# Fitting a nanobody to a Rhodococcus opacus serine protease

The surface this nanobody covers on its target, a serine protease from Rhodococcus opacus, spans a short helical stretch, several strands and nearby loops. The strands mix acidic and hydrophobic side chains, and arginines dot the site.

Target sequence: MGLAVPINSTTRQIIAALVSAGRVRRAWLGIAGMQVPLPPKLQGRIGSKTGLQVAGVSPGSPAAEAGLRRGDIMVELDGKPIVTTTAVQRLMVEDAIDRQIEITVWRNGALVDVFARPRELAA

Starting nanobody sequence: QGQLVESGGGLVQPGGSLRLSCADAGDTFSRSIMAWYRQAPGKERELVARISSGGSTRYADFVKGRFTISRDNAKSTLYLQMNSLKPEDTAMYYCARSEMISPDDGREYWGQGTRVTVSA

Here is the predicted structure of the unmutated complex.
């Protein structure tokens, strides 16, 4: 099989989920995010040029239960740098469901860790 | 002196190794984000490595696998193992602790630094 498709962890996880469950299951965190550039001074402090600002948190969501707040700037999720909503969505696959995920945010002048348990995205 | 005390700096030849330590006298170490920063003369302080309360690590690109950050929560001590040192690594190295002290108020705490000099 000479597939030229980019092989990444998301692609392999989707294929494995179809084999085991007969369908794709997705995880849900419950945030609305907006990519923002970081001031140069903060870039050196955080180690990133951009971050994902939490523009909203759905009531009753895993994000709300974890204590994420509007205005937080997400910089890492599950050990991965976060700069876009796509990066968050890529991590919200079946193996994230009900798993404790560490999220690092910039809040009120400091980095803090919050812990969320994404739930299965309902149809 | 603050609550954070760095040690282990010194003079070393290129290619050498050093292990930096940061002792934290406070009681919030295990739930805090810990980091090493460095500052060379005339430059801004820059991140070297960060370790979350859960143990996830992040390194600046210039580290390129040469340094390892670690923490010992039982001893409230942060470490930086520095291998394959280069003259460009010459700087003052600072330990930092980042924590929330209330739901809306965060604090960063800094040590006084330990000097690392890499020269032939």
């Amino acid at each position: 099989m000479g597939l030229a498709v980019p092989i990444n962890s998301t692609t392999r996880q989707i294929i494995a989920a179809l084999v085991s469950a007969g369908r794709v299951r997705r995880a849900w965190l419950g945030i609305a995010g907006m990519q923002v550039p970081l001031p140069p001074k903060l870039q050196g402090r955080i180690g990133s040029k951009t971050g994902l600002q939490v523009a909203g948190v759905s009531p009753g969501s895993p994000a709300a239960e974890a204590g994420l707040r509007r205005g937080d700037i997400m910089v890492e999720l599950d050990g991965k740098p976060i700069v876009t909503t796509t990066a968050v969505q890529r991590l919200m696959v079946e193996d994230a469901i009900d798993r404790q995920i560490e999220i690092t945010v910039w809040r009120n002048g400091a980095l803090v860790d919050v812990f969320a348990r994404p739930r299965e995205l309902a149809a | 002196q603050g609550q954070l005390v760095e040690s282990g700096g010194g003079l070393v030849q290129p290619g050498g190794s050093l292990r930096l330590s940061c002792a934290d006298a406070g009681d919030t170490f295990s739930r805090s984000i810990m980091a090493w920063y460095r500052q060379a003369p005339g430059k801004e302080r820059e991140l070297v490595a960060r370790i979350s309360s859960g143990g996830s690590t992040r390194y600046a690109d210039f580290v390129k696998g040469r340094f390892t950050i670690s923490r010992d929560n039982a001893k409230s001590t942060l470490y930086l193992q520095m291998n394959s040192l280069k003259p460009e690594d010459t700087a003052m190295y600072y330990c930092a602790r980042s924590e929330m002290i209330s739901p809306d108020d965060g604090r960063e705490y800094w040590g006084q630094g330990t000097r690392v000099t890499v020269s032939a």

All structures and binding effects here are predicted from modelled interfaces, not measured. Numbering runs sequentially along each chain, without an antibody scheme. Every mutation is in the binder, and each trial is compared with the working design, the best so far.

## 1. S56->D + G106->F

What is your call on S56->D + G106->F: keep, cut or indifferent? Cut; predicted binding worsens greatly.

Binder S56 hydrogen-bonds to target E102, and binder G106 grazes target N108 and A110. The variant cannot be placed reliably. Repulsion between acids or crowding by phenylalanine could be responsible.

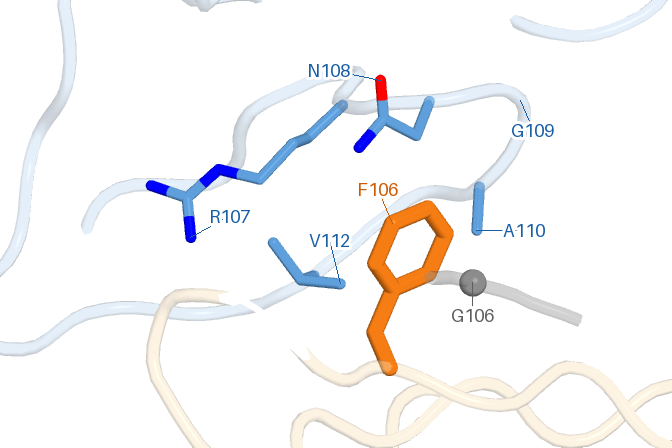
G106->F, with the old residue gray and the new orange, near target R107, N108 and A110 in blue. These views use one predicted model apiece and draw its polar contacts as dashes; the text counts only contacts that most of the models share.

## 2. S53->L + R58->K

Is binding up, down or flat after S53->L + R58->K? Down, by prediction.

Leucine trades serine's side-chain hydrogen bond to target D113 for packing against target D113 and F115. Lysine still bonds to target G47's backbone but loses arginine's salt bridge to target E76 and its contact with target P81. The losses may outweigh the new packing.

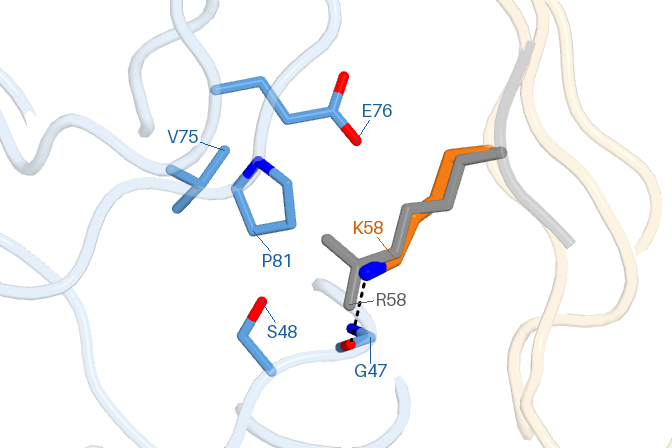
R58->K near target G47, E76 and P81.

## 3. M100->A + G106->A

Which direction does binding move with M100->A + G106->A? Upward in the prediction, so both mutations enter the working design.

Binder A100 keeps methionine's contact with target V112 but leaves target R107, while binder A106 only skims the surface. New hydrogen bonds join binder P103's backbone to target R107 and binder S53 to target E102. Perhaps the loop settles better, though neither mutation is tested alone.

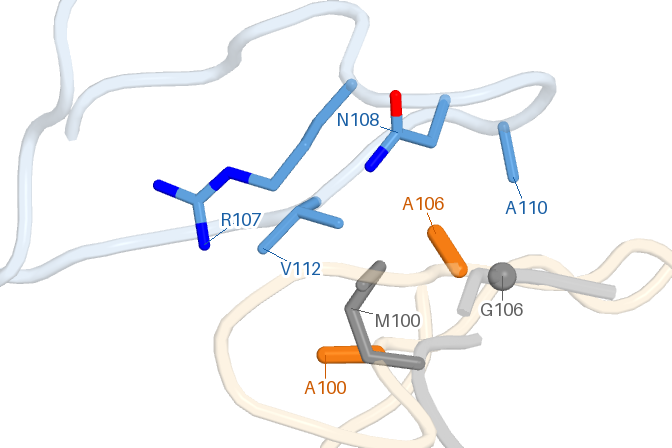
M100->A and G106->A near target R107, N108, A110 and V112.

## 4. I33->Y + P103->E

Does I33->Y + P103->E hurt or help? It hurts predicted binding badly.

Tyrosine retains contact with target L111 and D113 but exchanges target V112 for T104. Binder A100 also loses target V112. Position 103 keeps its backbone bond to target R69 and drops the one to target R107. The bulky ring may disturb the close hydrophobic fit.

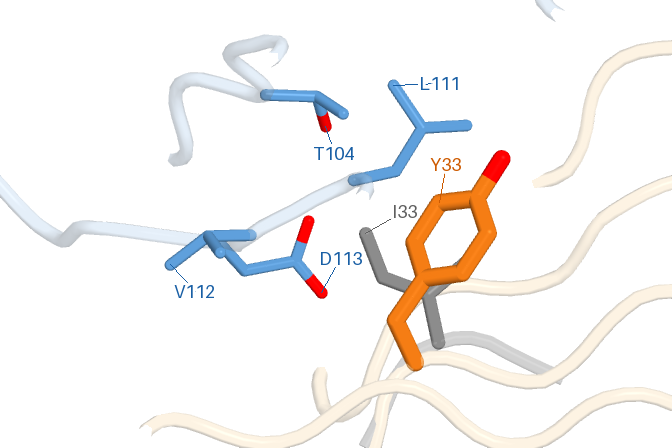
I33->Y near target T104, L111, V112 and D113.

## 5. S53->T + A106->G

Where does S53->T + A106->G belong: stronger binder, weaker binder or no change? Essentially no predicted change, so the working design stays.

Threonine's hydroxyl preserves serine's hydrogen bonds to target E102 and D113, and position 106 remains peripheral. That glycine can return so quietly suggests M100->A matters more in trial 3.

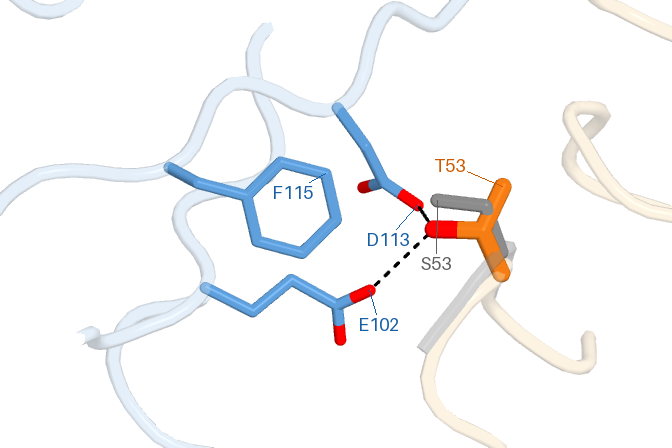
S53->T near target E102, D113 and F115.

## 6. G54->S + P103->S

Keep, cut or indifferent for G54->S + P103->S? Indifferent; modelled binding is about flat, and neither is adopted.

Binder S54 adds a side-chain hydrogen bond to target E102 alongside the existing backbone bond. Binder S103 loses proline's backbone bonds to target R69 and R107. Gain and loss may cancel.

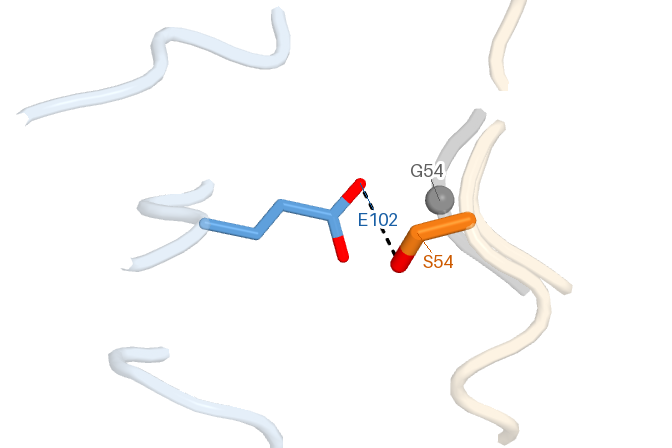
G54->S beside target E102.

## 7. I33->L + S53->I

Up, down or flat after I33->L + S53->I? Predicted binding is up, and both join the working design.

Leucine rests against target L111 and D113 but leaves target V112, and binder S98 stops packing against target L111. Isoleucine gives up serine's hydroxyl, yet bonds to target E102 and D113 through its backbone and lies against target D113 and F115. Covering that aromatic ring plausibly helps, although trial 2 shows that this contact guarantees no gain.

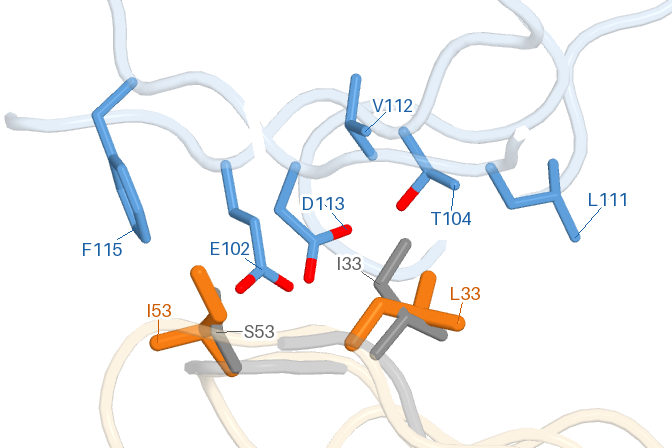
I33->L and S53->I near target E102, L111, D113 and F115.

## 8. L33->I + S102->R + P103->V

Which way does L33->I + S102->R + P103->V move binding? Downward, as computed.

Isoleucine regains target V112, and valine preserves the backbone bond to target R69. Arginine finds no lasting partner where serine brushed target R107. The contacts do not explain the decline, though it accompanies a partial reversal of trial 7.

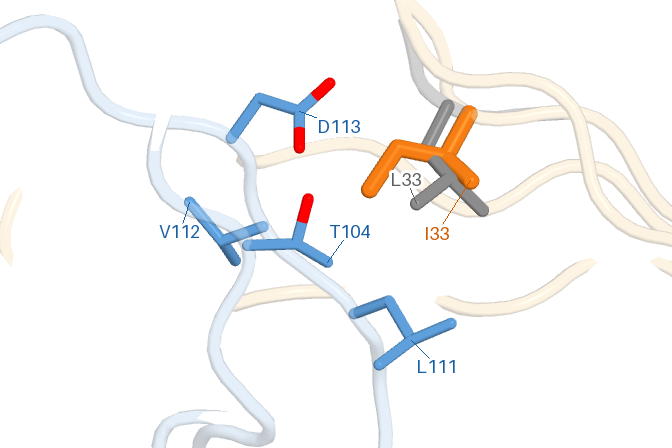
L33->I near target L111, V112 and D113.

## 9. L33->I + R58->S + S102->L

Would you say L33->I + R58->S + S102->L hurts or helps? It hurts, with a large predicted loss.

Isoleucine again reaches target V112, and binder L102 makes no stable contact. Binder S58 offers target E76 only a hydrogen bond in place of a salt bridge and loses target P81. Shortening that side chain may contribute to the drop.

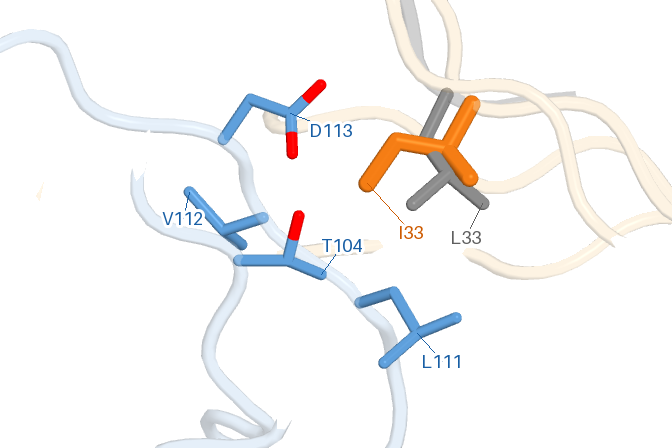
L33->I beside target T104, L111, V112 and D113.

## 10. I53->D + R107->V

Stronger, weaker or unchanged with I53->D + R107->V? Much weaker, by prediction.

No dependable binding arrangement emerges. Binder R107 only grazes target A110 beforehand, so suspicion falls on aspartate, which would replace packing against target F115 with a negative charge beside target E102 and D113.

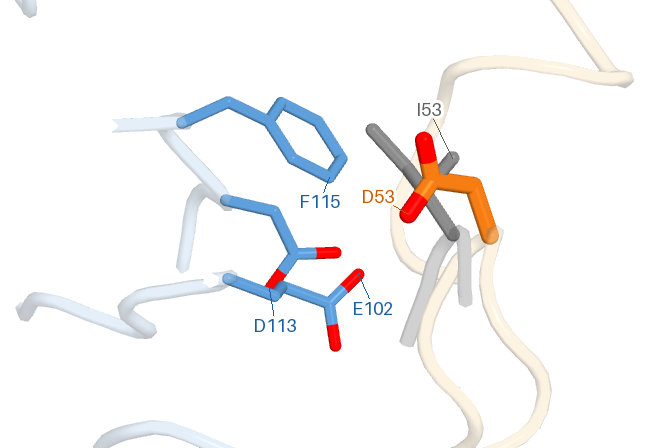
I53->D, overlaid on the earlier pose, near target E102, D113 and F115.

## 11. S52->H + D105->V

How do you call S52->H + D105->V: keep, cut or indifferent? Indifferent; computed binding hardly moves, and the working design stands.

Histidine replaces serine's hydrogen bond to target E102 with bonds to target E76, T104 and D113, and neighboring binder residues gain bonds too. Valine loses aspartate's faint contact with target R107 and N108. Burying polar groups costs them their bonds to water, which may offset the gains.

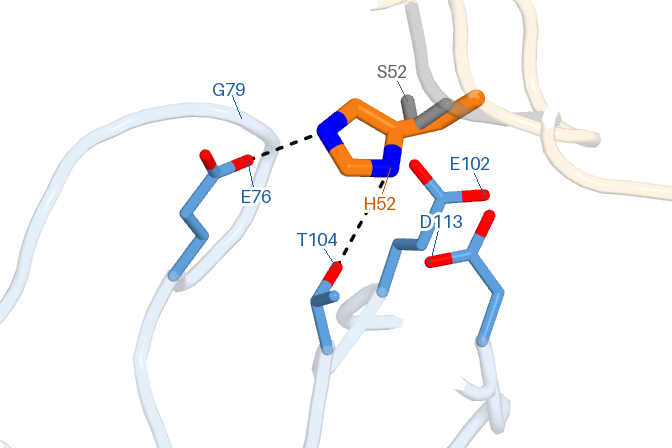
S52->H near target E76, E102, T104 and D113.

## 12. G54->H + S98->W + E99->F

Does G54->H + S98->W + E99->F leave binding up, down or flat? Far down, in the prediction.

Beforehand, binder G54's backbone bonds to target E102, binder S98 bonds to target L111's backbone, and binder E99 skims target V112. The variant has no convincing placement. Three aromatic side chains may be more than this space accepts.

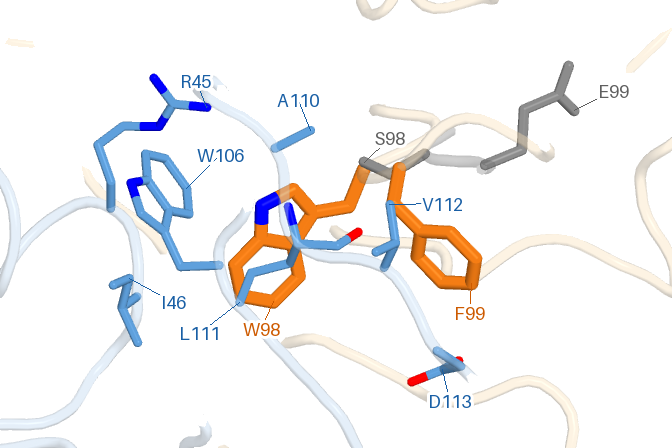
S98->W and E99->F, overlaid on the earlier pose, near target R45, W106, L111 and V112.

## 13. L33->P + D105->E

Where does binding head with L33->P + D105->E? Steeply downward, as modelled.

Proline touches target L111 and D113 as leucine does, and position 105 stays marginal, so the contacts offer little explanation. Proline's constrained backbone might strain the binder's first binding loop.

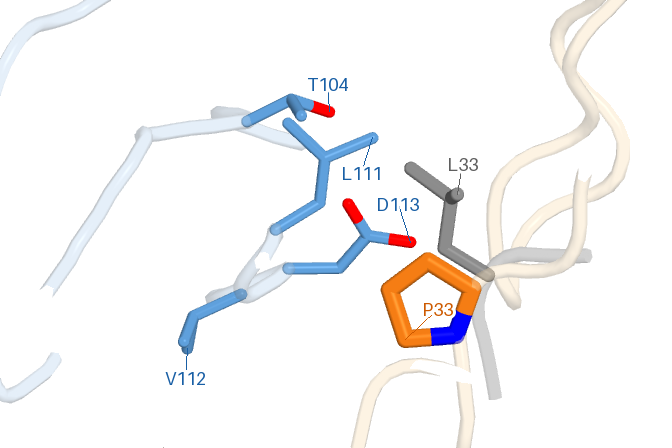
L33->P near target T104, L111 and D113.

## 14. S52->K + A106->Q

Does S52->K + A106->Q help or hurt? It hurts predicted binding severely.

Lysine swaps serine's hydrogen bond to target E102 for a salt bridge to target E76 and packing against target E102 and D113. Glutamine keeps alanine's contact with target R107, adds target V112 and bonds to target N108. These seemingly favorable contacts leave the loss unexplained.

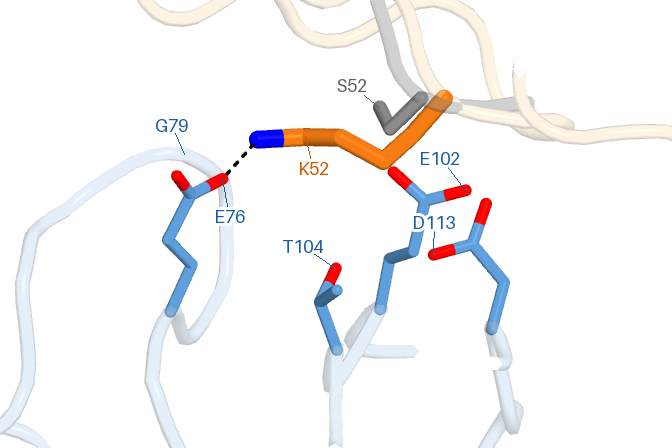
S52->K near target E76, E102 and D113.

## 15. S56->Y + R58->K + I101->V

Which bin takes S56->Y + R58->K + I101->V: stronger, weaker or no change? Stronger, by prediction, and all three are carried forward.

Binder S56 hydrogen-bonds to target E76 at this stage. Tyrosine instead bonds to target D78 and spreads across target D78, G79 and E102. Lysine gives up target E76 and P81 for a bond to target G47's backbone, while position 101 has no lasting contact either way. Tyrosine seems the likeliest contributor, but it is not isolated.

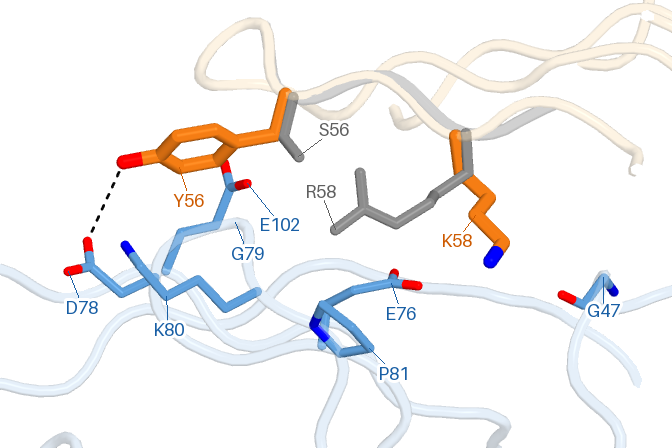
S56->Y and R58->K near target G47, E76, D78, G79 and E102.

## 16. R50->Y + I53->F

Your call on R50->Y + I53->F: keep, cut or indifferent? Cut; expected binding falls sharply.

Binder R50 forms a salt bridge with target E76, bonds to target I46's backbone and leans on target L111. Tyrosine lacks that charge, and phenylalanine may overfill isoleucine's place against target D113 and F115. Either could explain why the variant cannot be positioned with confidence.

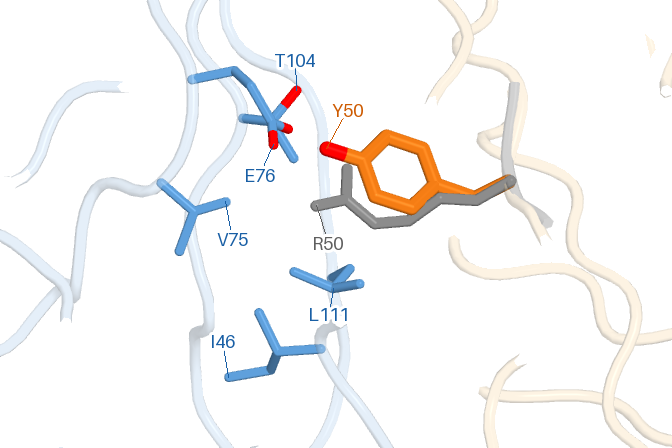
R50->Y, overlaid on the earlier pose, near target I46, E76 and L111.

## 17. R50->V + S98->W + E108->Q

Is binding up, down or flat with R50->V + S98->W + E108->Q? Predicted binding is far down.

The mutations remove the charges that pair binder R50 with target E76 and binder E108 with target R45, along with the hydroxyl that bonds to target L111. No reliable complex results, and the blame cannot be divided.

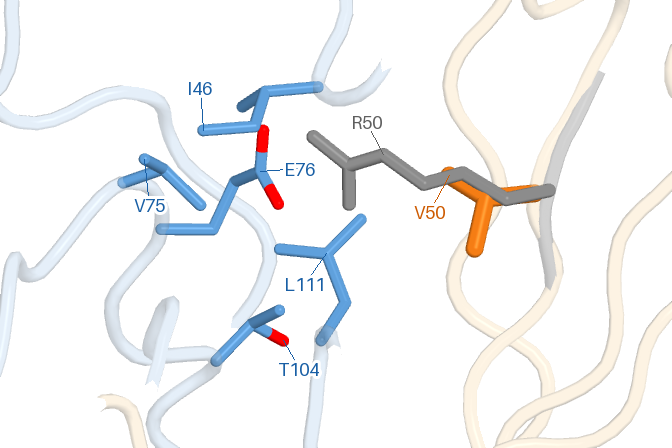
R50->V, overlaid on the earlier pose, near target I46, E76 and L111.

## What this target wants

The best design comes from trial 15 and is predicted to bind far better than the start. It carries I33->L + S53->I + S56->Y + R58->K + M100->A + I101->V + G106->A.

Final sequence: QGQLVESGGGLVQPGGSLRLSCADAGDTFSRSLMAWYRQAPGKERELVARISIGGYTKYADFVKGRFTISRDNAKSTLYLQMNSLKPEDTAMYYCARSEAVSPDDAREYWGQGTRVTVSA

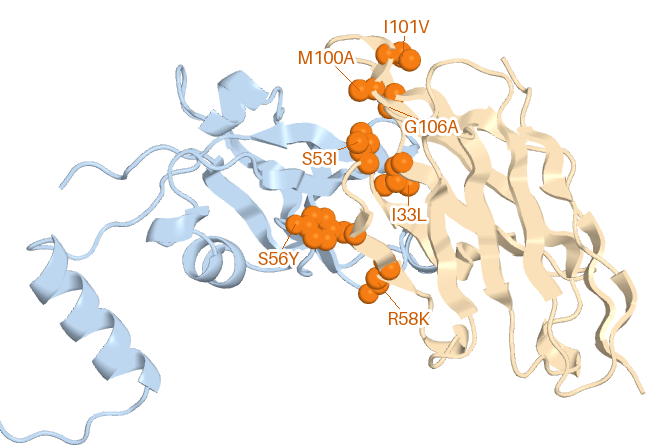
The final complex, with the target pale blue, the binder pale orange and the side chains that differ from the start as orange spheres.

The predictions favor keeping three charge pairs: binder R50 with target E76, binder D104 with target R69, and binder E108 with target R45. Binder Y37, L47, K58 and S98 hold the target's backbone through hydrogen bonds, while the small binder residues S52 and G54 engage target E102.

Around these anchors, they favor leucine at binder position 33 against target L111, isoleucine at 53 against target F115, tyrosine at 56 reaching target D78, and small side chains at 100 and 106.

Because the mutations come in groups, the warnings are inferences. The predictions disfavor designs with acids at binder positions 53 or 56, tyrosine or proline at 33, lysine at 52, serine at 58, large side chains at 98 or 106, or a replacement for R50. Extra contacts alone do not ensure stronger predicted binding.